Nanobody replacements against the ribosomal silencing factor RsfS

The target is the ribosomal silencing factor RsfS from bacteria, in a form that may be one domain of it: MTDPSEELTPYLSVVFGRKPRSVTAIDVRSLTSYTDTLIIVEAGSHRQVTSLAENIVTGLKAKNILSLGTEGIKEGEWALLDYGSPIIHIFETKAKAFYDLEGLWSDAPRLDLSGFETALKSPKDPS
The binder is a nanobody, numbered like the target straight along its chain, and it starts as: QVQLQESGGGLVQAGGSLRLSCTYSGQTSGIVSMGWFRQAPGKERETVATIIIFSGRTQYADAVKGRFTISRDNAKDTVYLEMNSLKPEDTAVYYCASGTLDSRLRPRANWGQGTQVTVSS

Backbone model:
């Protein structure tokens, strides 16, 4: 795992602030020229996909970060929020399992998101 | 493009068995998953079973667990749905679908034309 670049901080902060079921960030620079980072977000229902997508777009807009485009928000099975880099994919649990983006990119480096998780969740192991 | 051809549907008595087949062809290198879905009249299409092509990992709807099995044969580019202990509630048009990722990592579904399964009581 590697640390996320500071440019990703506003994206990750907004994403984690919306209480997703899970978040994975993948560095894809060595594997495609389309984008540098994929952020894969899991939601527990179609309605939560829609809510997360809308709230993330609004939260980033409040930080003067505008998407280049969005897709799938109303249907809620999968939504795409295109920021150039990153690109944010939001999947309902069954859709996430069906497309298995994380499995496709199993060789790509994962970013260490513990700094964002710690702010929203239980304390680290006290050892 | 990915092309899908289903076969194996038909009429069967309750408690009986059927095997559906779905052969895929065309630009198959982008396929990451295959699945069976069904739609009864007046209802929304629902997931029945899915399989990840490279890992073989499967998932099933609760209504079919223990009765249906999804599998694949890589040599024939074919995915199967073995349906056992069929109930009238399983009556529907069954669709094969592929999950693909394009070069921009956008997920896309491709659908077959469907095959009718009718389970008589």
């Amino acid at each position: 795992m590697t640390d996320p670049s500071e440019e990703l901080t506003p994206y990750l902060s907004v994403v984690f602030g919306r209480k997703p079921r899970s978040v994975t960030a993948i560095d894809v620079r060595s594997l495609t020229s389309y984008t540098d980072t994929l952020i894969i977000v899991e939601a527990g229902s179609h309605r939560q996909v829609t809510s997360l997508a809308e709230n993330i777009v609004t939260g980033l807009k409040a930080k003067n970060i505008l998407s280049l485009g969005t897709e799938g928000i109303k249907e809620g099975e999968w939504a795409l929020l295109d920021y150039g880099s990153p690109i944010i994919h939001i999947f309902e649990t069954k859709a996430k399992a069906f497309y298995d983006l994380e499995g496709l990119w199993s060789d790509a480096p994962r970013l260490d998101l513990s700094g964002f998780e710690t702010a929203l969740k239980s304390p680290k192991d006290p050892s | 493009q990915v092309q899908l051809q289903e076969s194996g549907g038909g009429l069967v008595q309750a408690g009986g068995s059927l095997r559906l087949s779905c052969t895929y062809s065309g630009q198959t290198s982008g396929i990451v998953s295959m699945g069976w879905f069904r739609q009864a009249p007046g209802k929304e299409r629902e997931t029945v079973a899915t399989i990840i092509i490279f890992s073989g990992r499967t998932q099933y709807a609760d209504a079919v667990k223990g009765r249906f099995t999804i599998s694949r044969d890589n040599a024939k580019d074919t995915v199967y749905l073995e349906m056992n202990s069929l109930k009238p509630e399983d009556t529907a048009v069954y669709y094969c679908a592929s999950g693909t990722l394009d070069s921009r990592l956008r997920p896309r579904a491709n659908w077959g034309q469907g095959t009718q399964v009718t389970v008589s009581s």
Nothing here has been measured: the structures are computed, and every effect described is read from how a structure prediction model scores the interface.

What happens when A97, at the start of the nanobody's CDR3, becomes the larger, greasier isoleucine? The replacement is A97I, and the old alanine only just reaches the target's F98. In silico, the variant performs about as well as the starting design, which stays the current lead. I97 now rests against the target's F98, but the binder's R106 loses its packing on the target's L80. The gain and the loss may roughly offset each other.

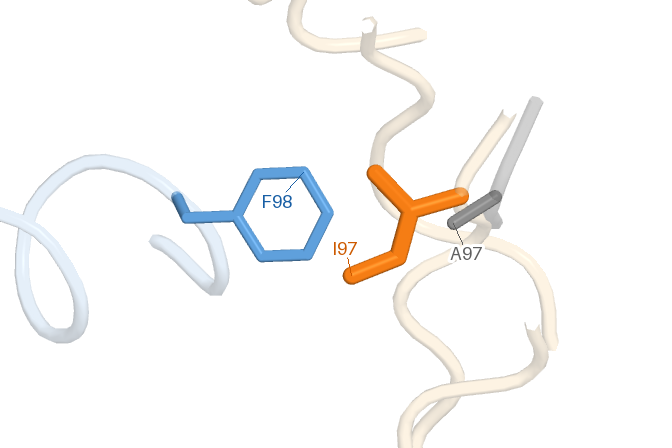
In this close-up of A97I, the old side chain is gray, the new one orange and the target's F98 blue. Here and below, any dashes link polar atoms that lie close in one sampled model; the text counts only contacts that most of the models share.

Can two polar or flexible contacts be swapped for branched, oily ones? This round pairs S33L in CDR1 with L101I in CDR3. The binder's S33 hydrogen-bonds through its side chain to the backbone of the target's F98 and packs on that residue, while the binder's L101 packs on the target's L101 and L104. Together the replacements are predicted to impair binding severely, so the starting design remains the lead. Neither new residue has a placement the model trusts. Leucine cannot make the serine's side-chain hydrogen bond, which may contribute, but the pair leaves the blame unassigned.

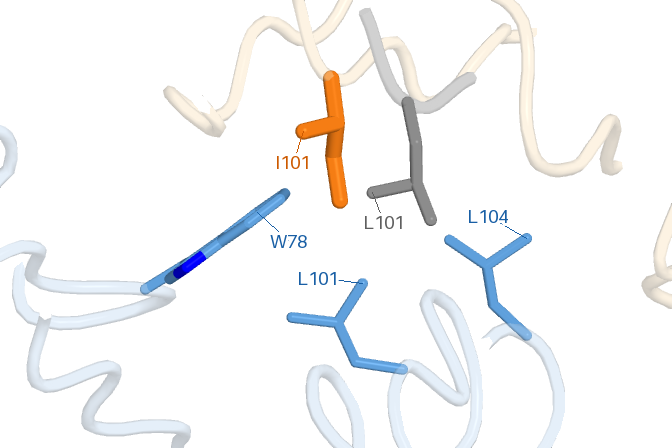
A close-up of L101I, with the target's W78, L101 and L104 drawn.

Does a positive charge help near the end of CDR3? A109R replaces a small alanine that sits at the edge of the target's Y99 and does little there. The variant neither outperforms nor underperforms the lead to any real degree, and it is not carried forward. Yet the model draws plenty of new contacts: R109 forms a salt bridge with the target's E77, packs on F98, and hydrogen-bonds through its own backbone to Y99. The binder's I52 also reaches the target's D100. Why these additions bring no predicted gain is not something the contacts explain.

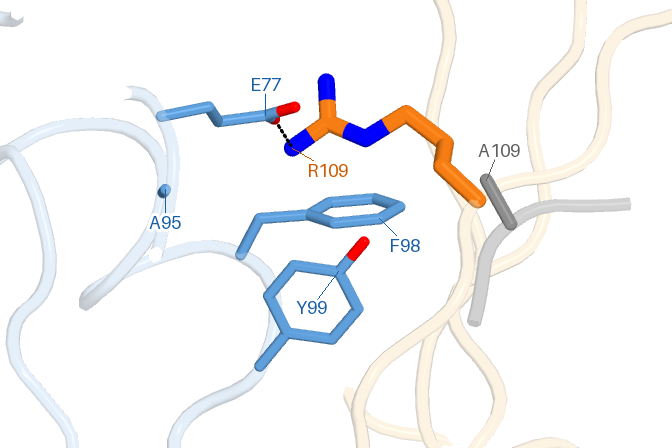
A close-up of A109R, with the target's E77, A95, F98 and Y99 drawn.

What if the binder's L101, in the middle of CDR3, becomes an aromatic residue with a hydroxyl group? In L101Y, the old leucine packs on the target's L101 and L104. This replacement is predicted to improve binding by a large margin, and the variant becomes the current lead. Y101 keeps both leucine contacts, adds packing on the target's Y99, and hydrogen-bonds through its side chain to that residue's backbone. The binder's I52 also packs on the target's D100. A likely reason is that tyrosine offers a broad aromatic face and a polar group at once, which suits a greasy patch with exposed backbone.

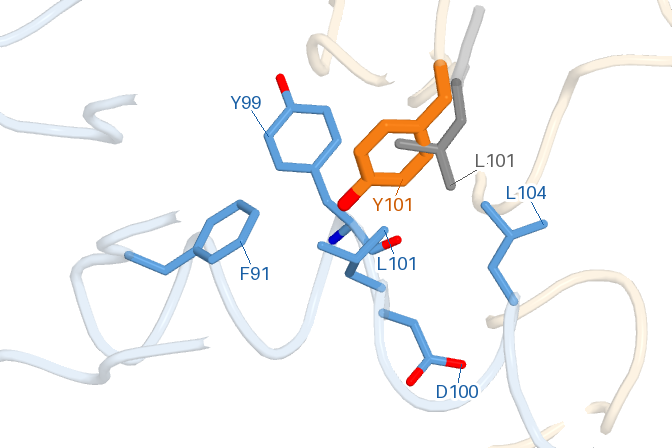
A close-up of L101Y, with the target's F91, Y99, D100, L101 and L104 drawn.

Is there room for a long side chain at G99, also in CDR3? The replacement is G99M, and the glycine lies close to the target's F98 and Y99 without making much of either. The variant underperforms the lead drastically in silico and is set aside. The model offers no trustworthy position for M99. Glycine has no side chain, so the probable trouble is size: methionine needs space where the loop runs near two bulky aromatic residues.

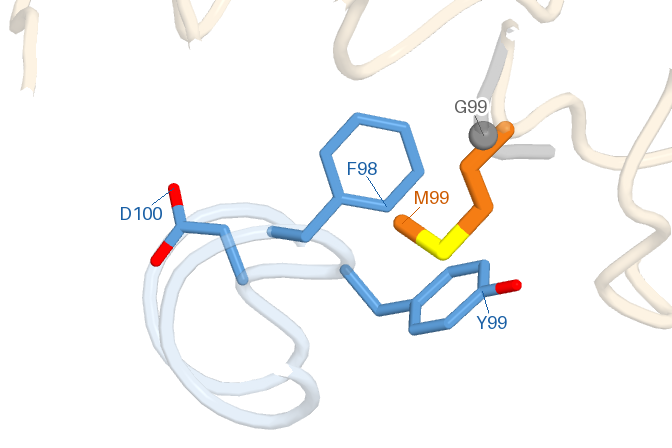
G99M laid onto the earlier design's pose, with the target's F98, Y99 and D100 drawn.

Could more oily bulk around the target's F98 strengthen the contact? S33I in CDR1 and S98M in CDR3 arrive together. The binder's S33 has its side-chain hydrogen bond to the backbone of F98 and packs on it; the binder's S98 merely skirts the same residue. The double variant is predicted to impair binding badly, and the lead is unchanged. Neither I33 nor M98 can be placed with confidence. Both new side chains are larger than serine, and isoleucine has no polar group to replace the hydrogen bond, so crowding and lost polarity are both plausible. The round cannot separate them.

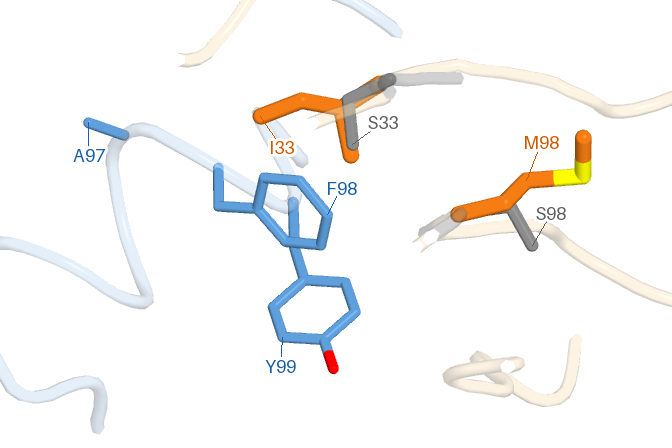
S33I and S98M laid onto the earlier design's pose, with the target's A97, F98 and Y99 drawn.

Can a tyrosine in CDR2 stand in for the one in CDR3? Here F54Y is combined with Y101L. The binder's F54 has no steady partner on the target, whereas Y101 packs on the target's Y99, L101 and L104 and hydrogen-bonds to the backbone of Y99. The combination underperforms in silico, plainly though not catastrophically, and the lead holds. Y54 does gain hydrogen bonds to the target's D100 and to the backbone of G103 and L104, and it packs on the latter two. But the binder's L101 keeps only the target's L101, and contacts from the binder's L105 and R106 to the target's Y34 disappear. The likely cost is the lost aromatic ring at 101, in line with the earlier gain from L101Y, though F54Y is never tested alone.

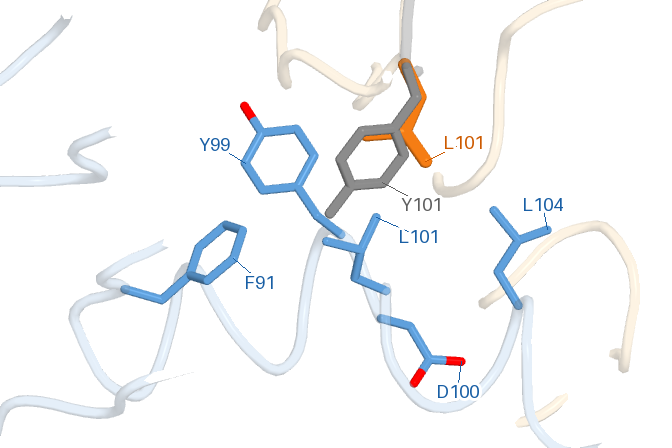
A close-up of Y101L, with the target's F91, Y99, D100, L101 and L104 drawn.

What does CDR1 tolerate if one side chain is removed and its neighbor made long and charged? The replacements are V32G and S33R. The binder's V32 packs on the target's Y99, and S33 holds the backbone of F98 while packing on its side. The variant is predicted to impair binding severely and is dropped. Neither G32 nor R33 settles into a reliable position. Glycine gives up the valine's greasy contact, and arginine is far bulkier than serine; either could matter, and the pairing hides which does.

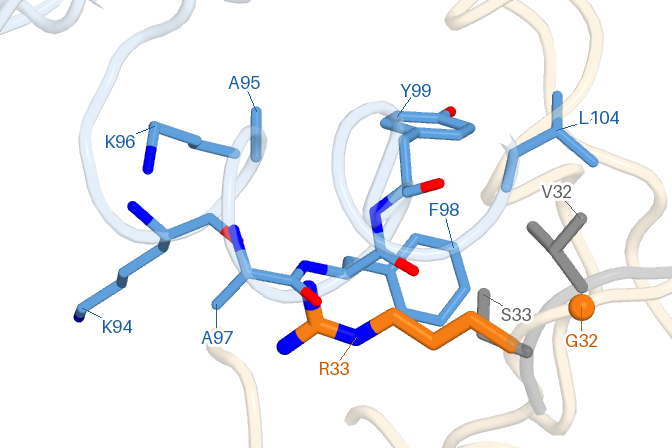
V32G and S33R laid onto the earlier design's pose, with target residues including F98, Y99 and L104 drawn.

Would valine, close to threonine in size, be a gentler choice? This round joins S33V in CDR1 to T100V in CDR3. S33 makes its usual hydrogen bond and packing contact with the target's F98, and the binder's T100 just grazes the target's Y99. In silico the variant falls far behind the lead, which stays in place. No dependable pose emerges for either valine. Both replacements remove a hydroxyl group, and at 33 that hydroxyl is the likely source of a hydrogen bond to the target, though T100V may share the responsibility.

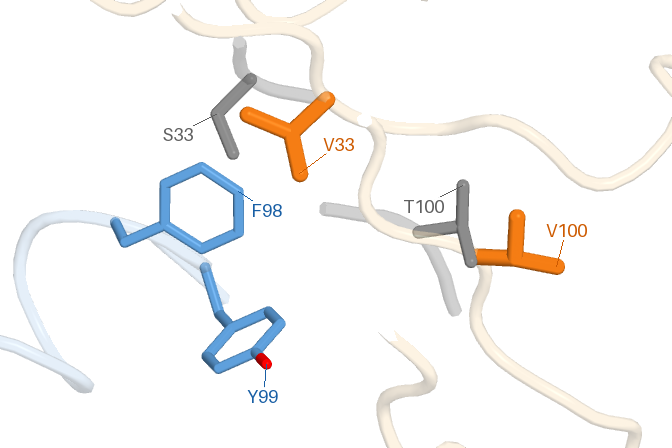
A close-up of S33V and T100V, with the target's F98 and Y99 drawn.

How does the interface respond to a proline in CDR1 and an arginine in place of a proline in CDR3? The replacements are S33P and P107R. S33 is bonded to the backbone of the target's F98 and packs on it, while the binder's P107 packs on the target's W78, F91 and Y99. A large loss of binding is predicted, and the lead does not change. The model cannot place P33 or R107 with confidence. Proline lacks serine's hydroxyl, and arginine brings a charge among three aromatic residues, so both may hurt, in unknown proportions.

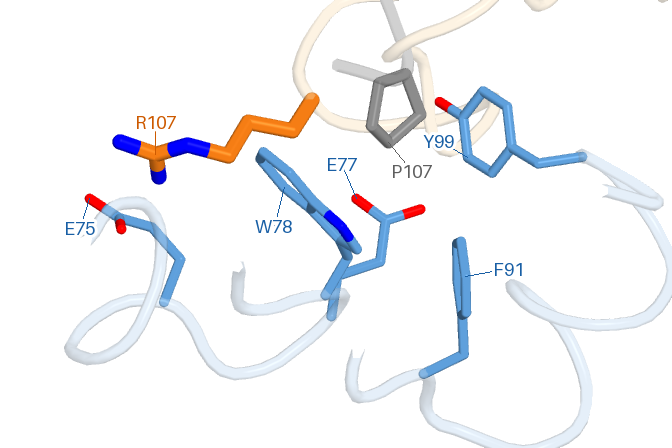
P107R laid onto the earlier design's pose, with the target's E75, E77, W78, F91 and Y99 drawn.

What follows from trimming one CDR3 side chain while making another more flexible? S98A comes with L105M. The binder's S98 sits beside the target's F98 with little contact, and L105 packs on the target's Y34, L38 and W105. The pair is predicted to improve binding, clearly if less dramatically than L101Y, and becomes the current lead. A98 still only brushes F98. M105 stays on Y34 and W105 but leaves L38, the binder's F54 now packs on the target's G103 and L104, and the binder's R104 no longer packs on Y34. Methionine's flexible, oily chain may suit the aromatic pair, but the share owed to each replacement is unknown.

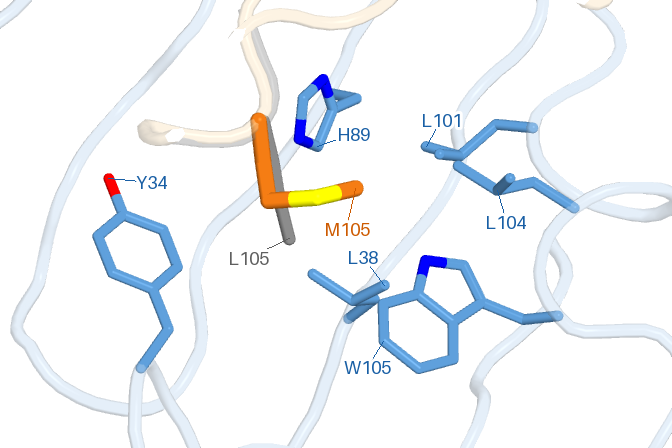
A close-up of L105M, with the target's Y34, L38, H89, L101, L104 and W105 drawn.

Can a long, positively charged residue do the work of Y101 in CDR3? The replacement is Y101R, and the tyrosine packs on the target's Y99, L101 and L104 and hydrogen-bonds to the backbone of Y99. The variant underperforms by a wide margin in silico, so Y101 is kept. R101 finds no position the model stands behind. Arginine has polar reach but no aromatic ring, and its charge probably sits poorly against two leucines.

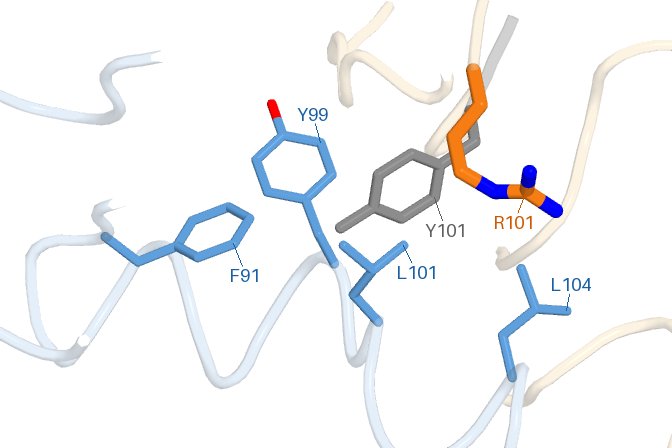
A close-up of Y101R, with the target's F91, Y99, L101 and L104 drawn.

Do M105 and R106, neighbors in CDR3, accept shorter side chains? M105V and R106H are made together. The binder's M105 packs on the target's Y34 and W105; R106 hydrogen-bonds to Y34, forms a salt bridge with E71 and packs on W78 and L80. The predicted effect is a severe loss, and the lead survives intact. Neither V105 nor H106 has a credible placement. Histidine is shorter than arginine and less reliably charged, so a weakened tie to E71 is a reasonable suspicion, but valine's shorter reach could count as well.

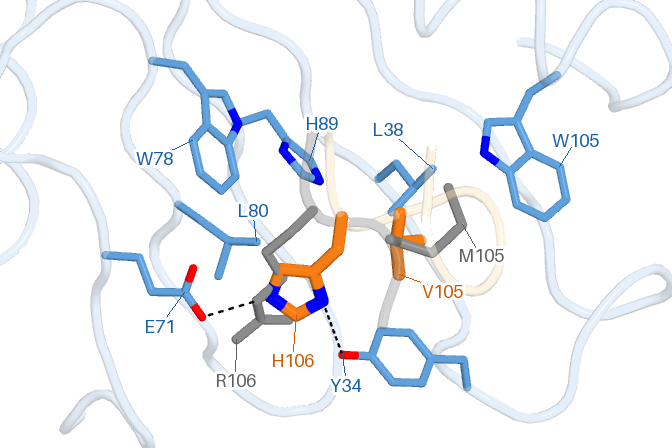
A close-up of M105V and R106H, with target residues including Y34, E71, W78, L80 and W105 drawn.

Is a small polar side chain enough at position 101? Y101N takes away the tyrosine that lies against the target's Y99, L101 and L104 and bonds to the backbone of Y99. The variant is predicted to impair binding greatly and goes no further. The model gives N101 no confident position. Asparagine can form hydrogen bonds but is small and has no ring, which suggests that polarity alone does not satisfy this greasy patch.

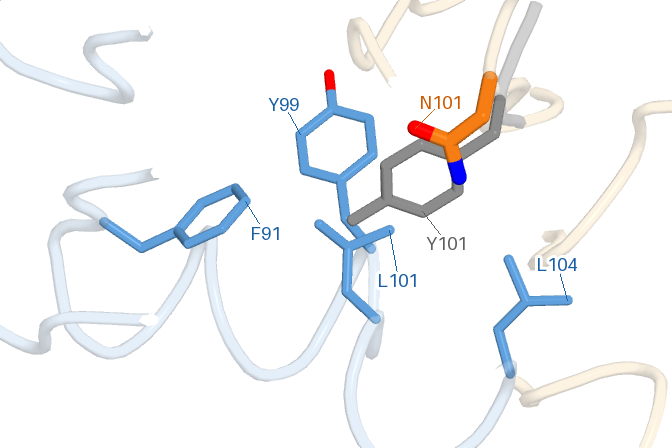
A close-up of Y101N, with the target's F91, Y99, L101 and L104 drawn.

What does a replacement do where the binder has no steady contact at all? G30S, in CDR1, adds a small hydroxyl-bearing side chain to a glycine that touches nothing consistently on the target. Binding is predicted to stay about the same, and the lead is retained. S30 makes no steady contact either, so the flat result is what one would expect of a residue outside the interface.

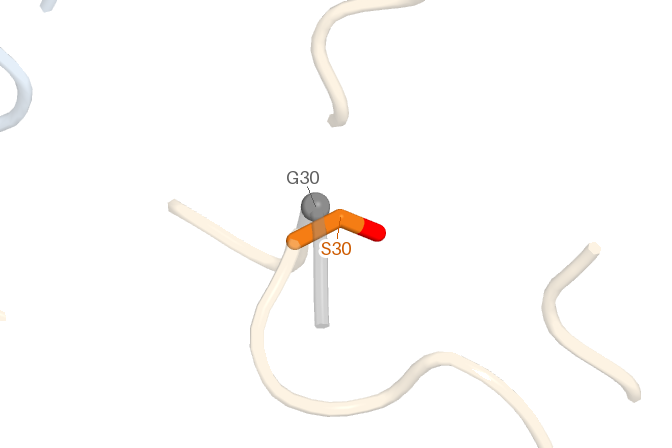
A close-up of G30S, where no target residue is near enough to be drawn.

Can an acidic residue sit beside an acidic one? I52D, in CDR2, replaces an isoleucine that packs on the target's D100. In silico the variant roughly matches the lead, which is not replaced. D52 still packs on D100, now with two like charges close together. That would normally be unfavorable, yet no clear penalty appears, and the contacts do not show why.

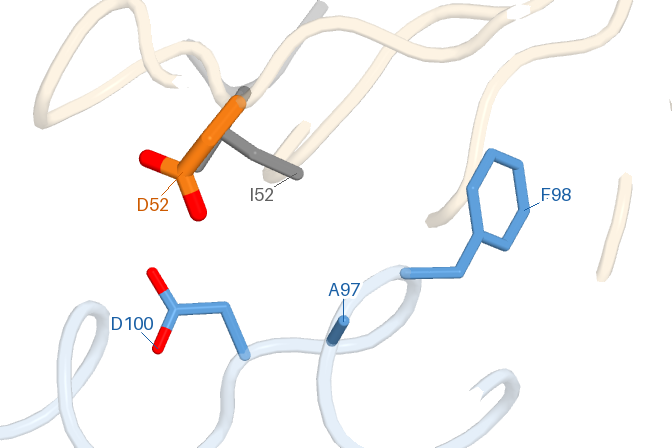
A close-up of I52D, with the target's A97, F98 and D100 drawn.

Which design comes out ahead overall? It is the starting nanobody carrying L101Y, S98A and L105M, predicted to bind far better than the start, with a confidently modelled interface: QVQLQESGGGLVQAGGSLRLSCTYSGQTSGIVSMGWFRQAPGKERETVATIIIFSGRTQYADAVKGRFTISRDNAKDTVYLEMNSLKPEDTAVYYCAAGTYDSRMRPRANWGQGTQVTVSS

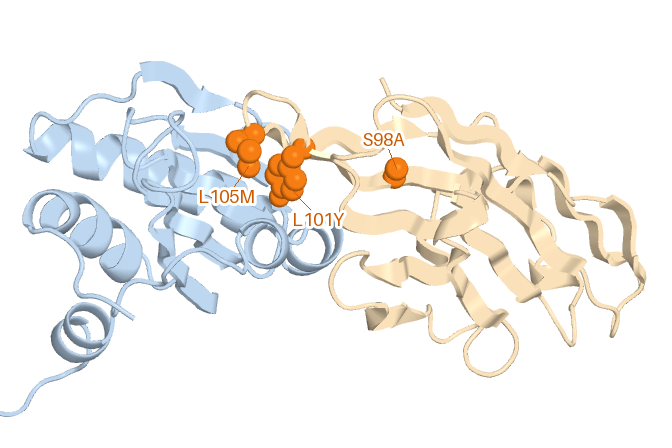
The whole complex, target pale blue and binder pale orange, with the side chains that differ from the start as orange spheres.

What, then, does this target want from a binder? Above all, the predictions favor an aromatic residue with a hydroxyl at 101, where tyrosine covers the target's Y99, L101 and L104. Arginine and asparagine each fail there on their own, and leucine is weaker. At 33 they favor a small side chain that can hydrogen-bond to the backbone of F98: leucine, isoleucine, valine, proline and arginine all accompany large losses, though always alongside a second replacement.

Around these two, V32 and T50 supply modest greasy contacts to Y99 and F98, and P107 packs among W78, F91 and Y99. At 105 a flexible, oily side chain facing Y34 and W105 looks suitable. R106 and R108 both pair with the acidic E71, so positive charge is worth keeping there. The evidence on 32, 105, 106 and 107 comes only from paired replacements, and T50 and R108 are never varied, so this advice is tentative.

What is best avoided is bulk at G99, and probably at S98 too, where the loop passes close to the target's aromatic residues. Nor should new contacts be taken as gains in themselves: A109R adds a salt bridge and F54Y adds hydrogen bonds, yet neither variant is predicted to beat its lead. Positions 30, 52, 97 and 109 appear forgiving of the single replacements tried, which makes them less promising places to seek large gains.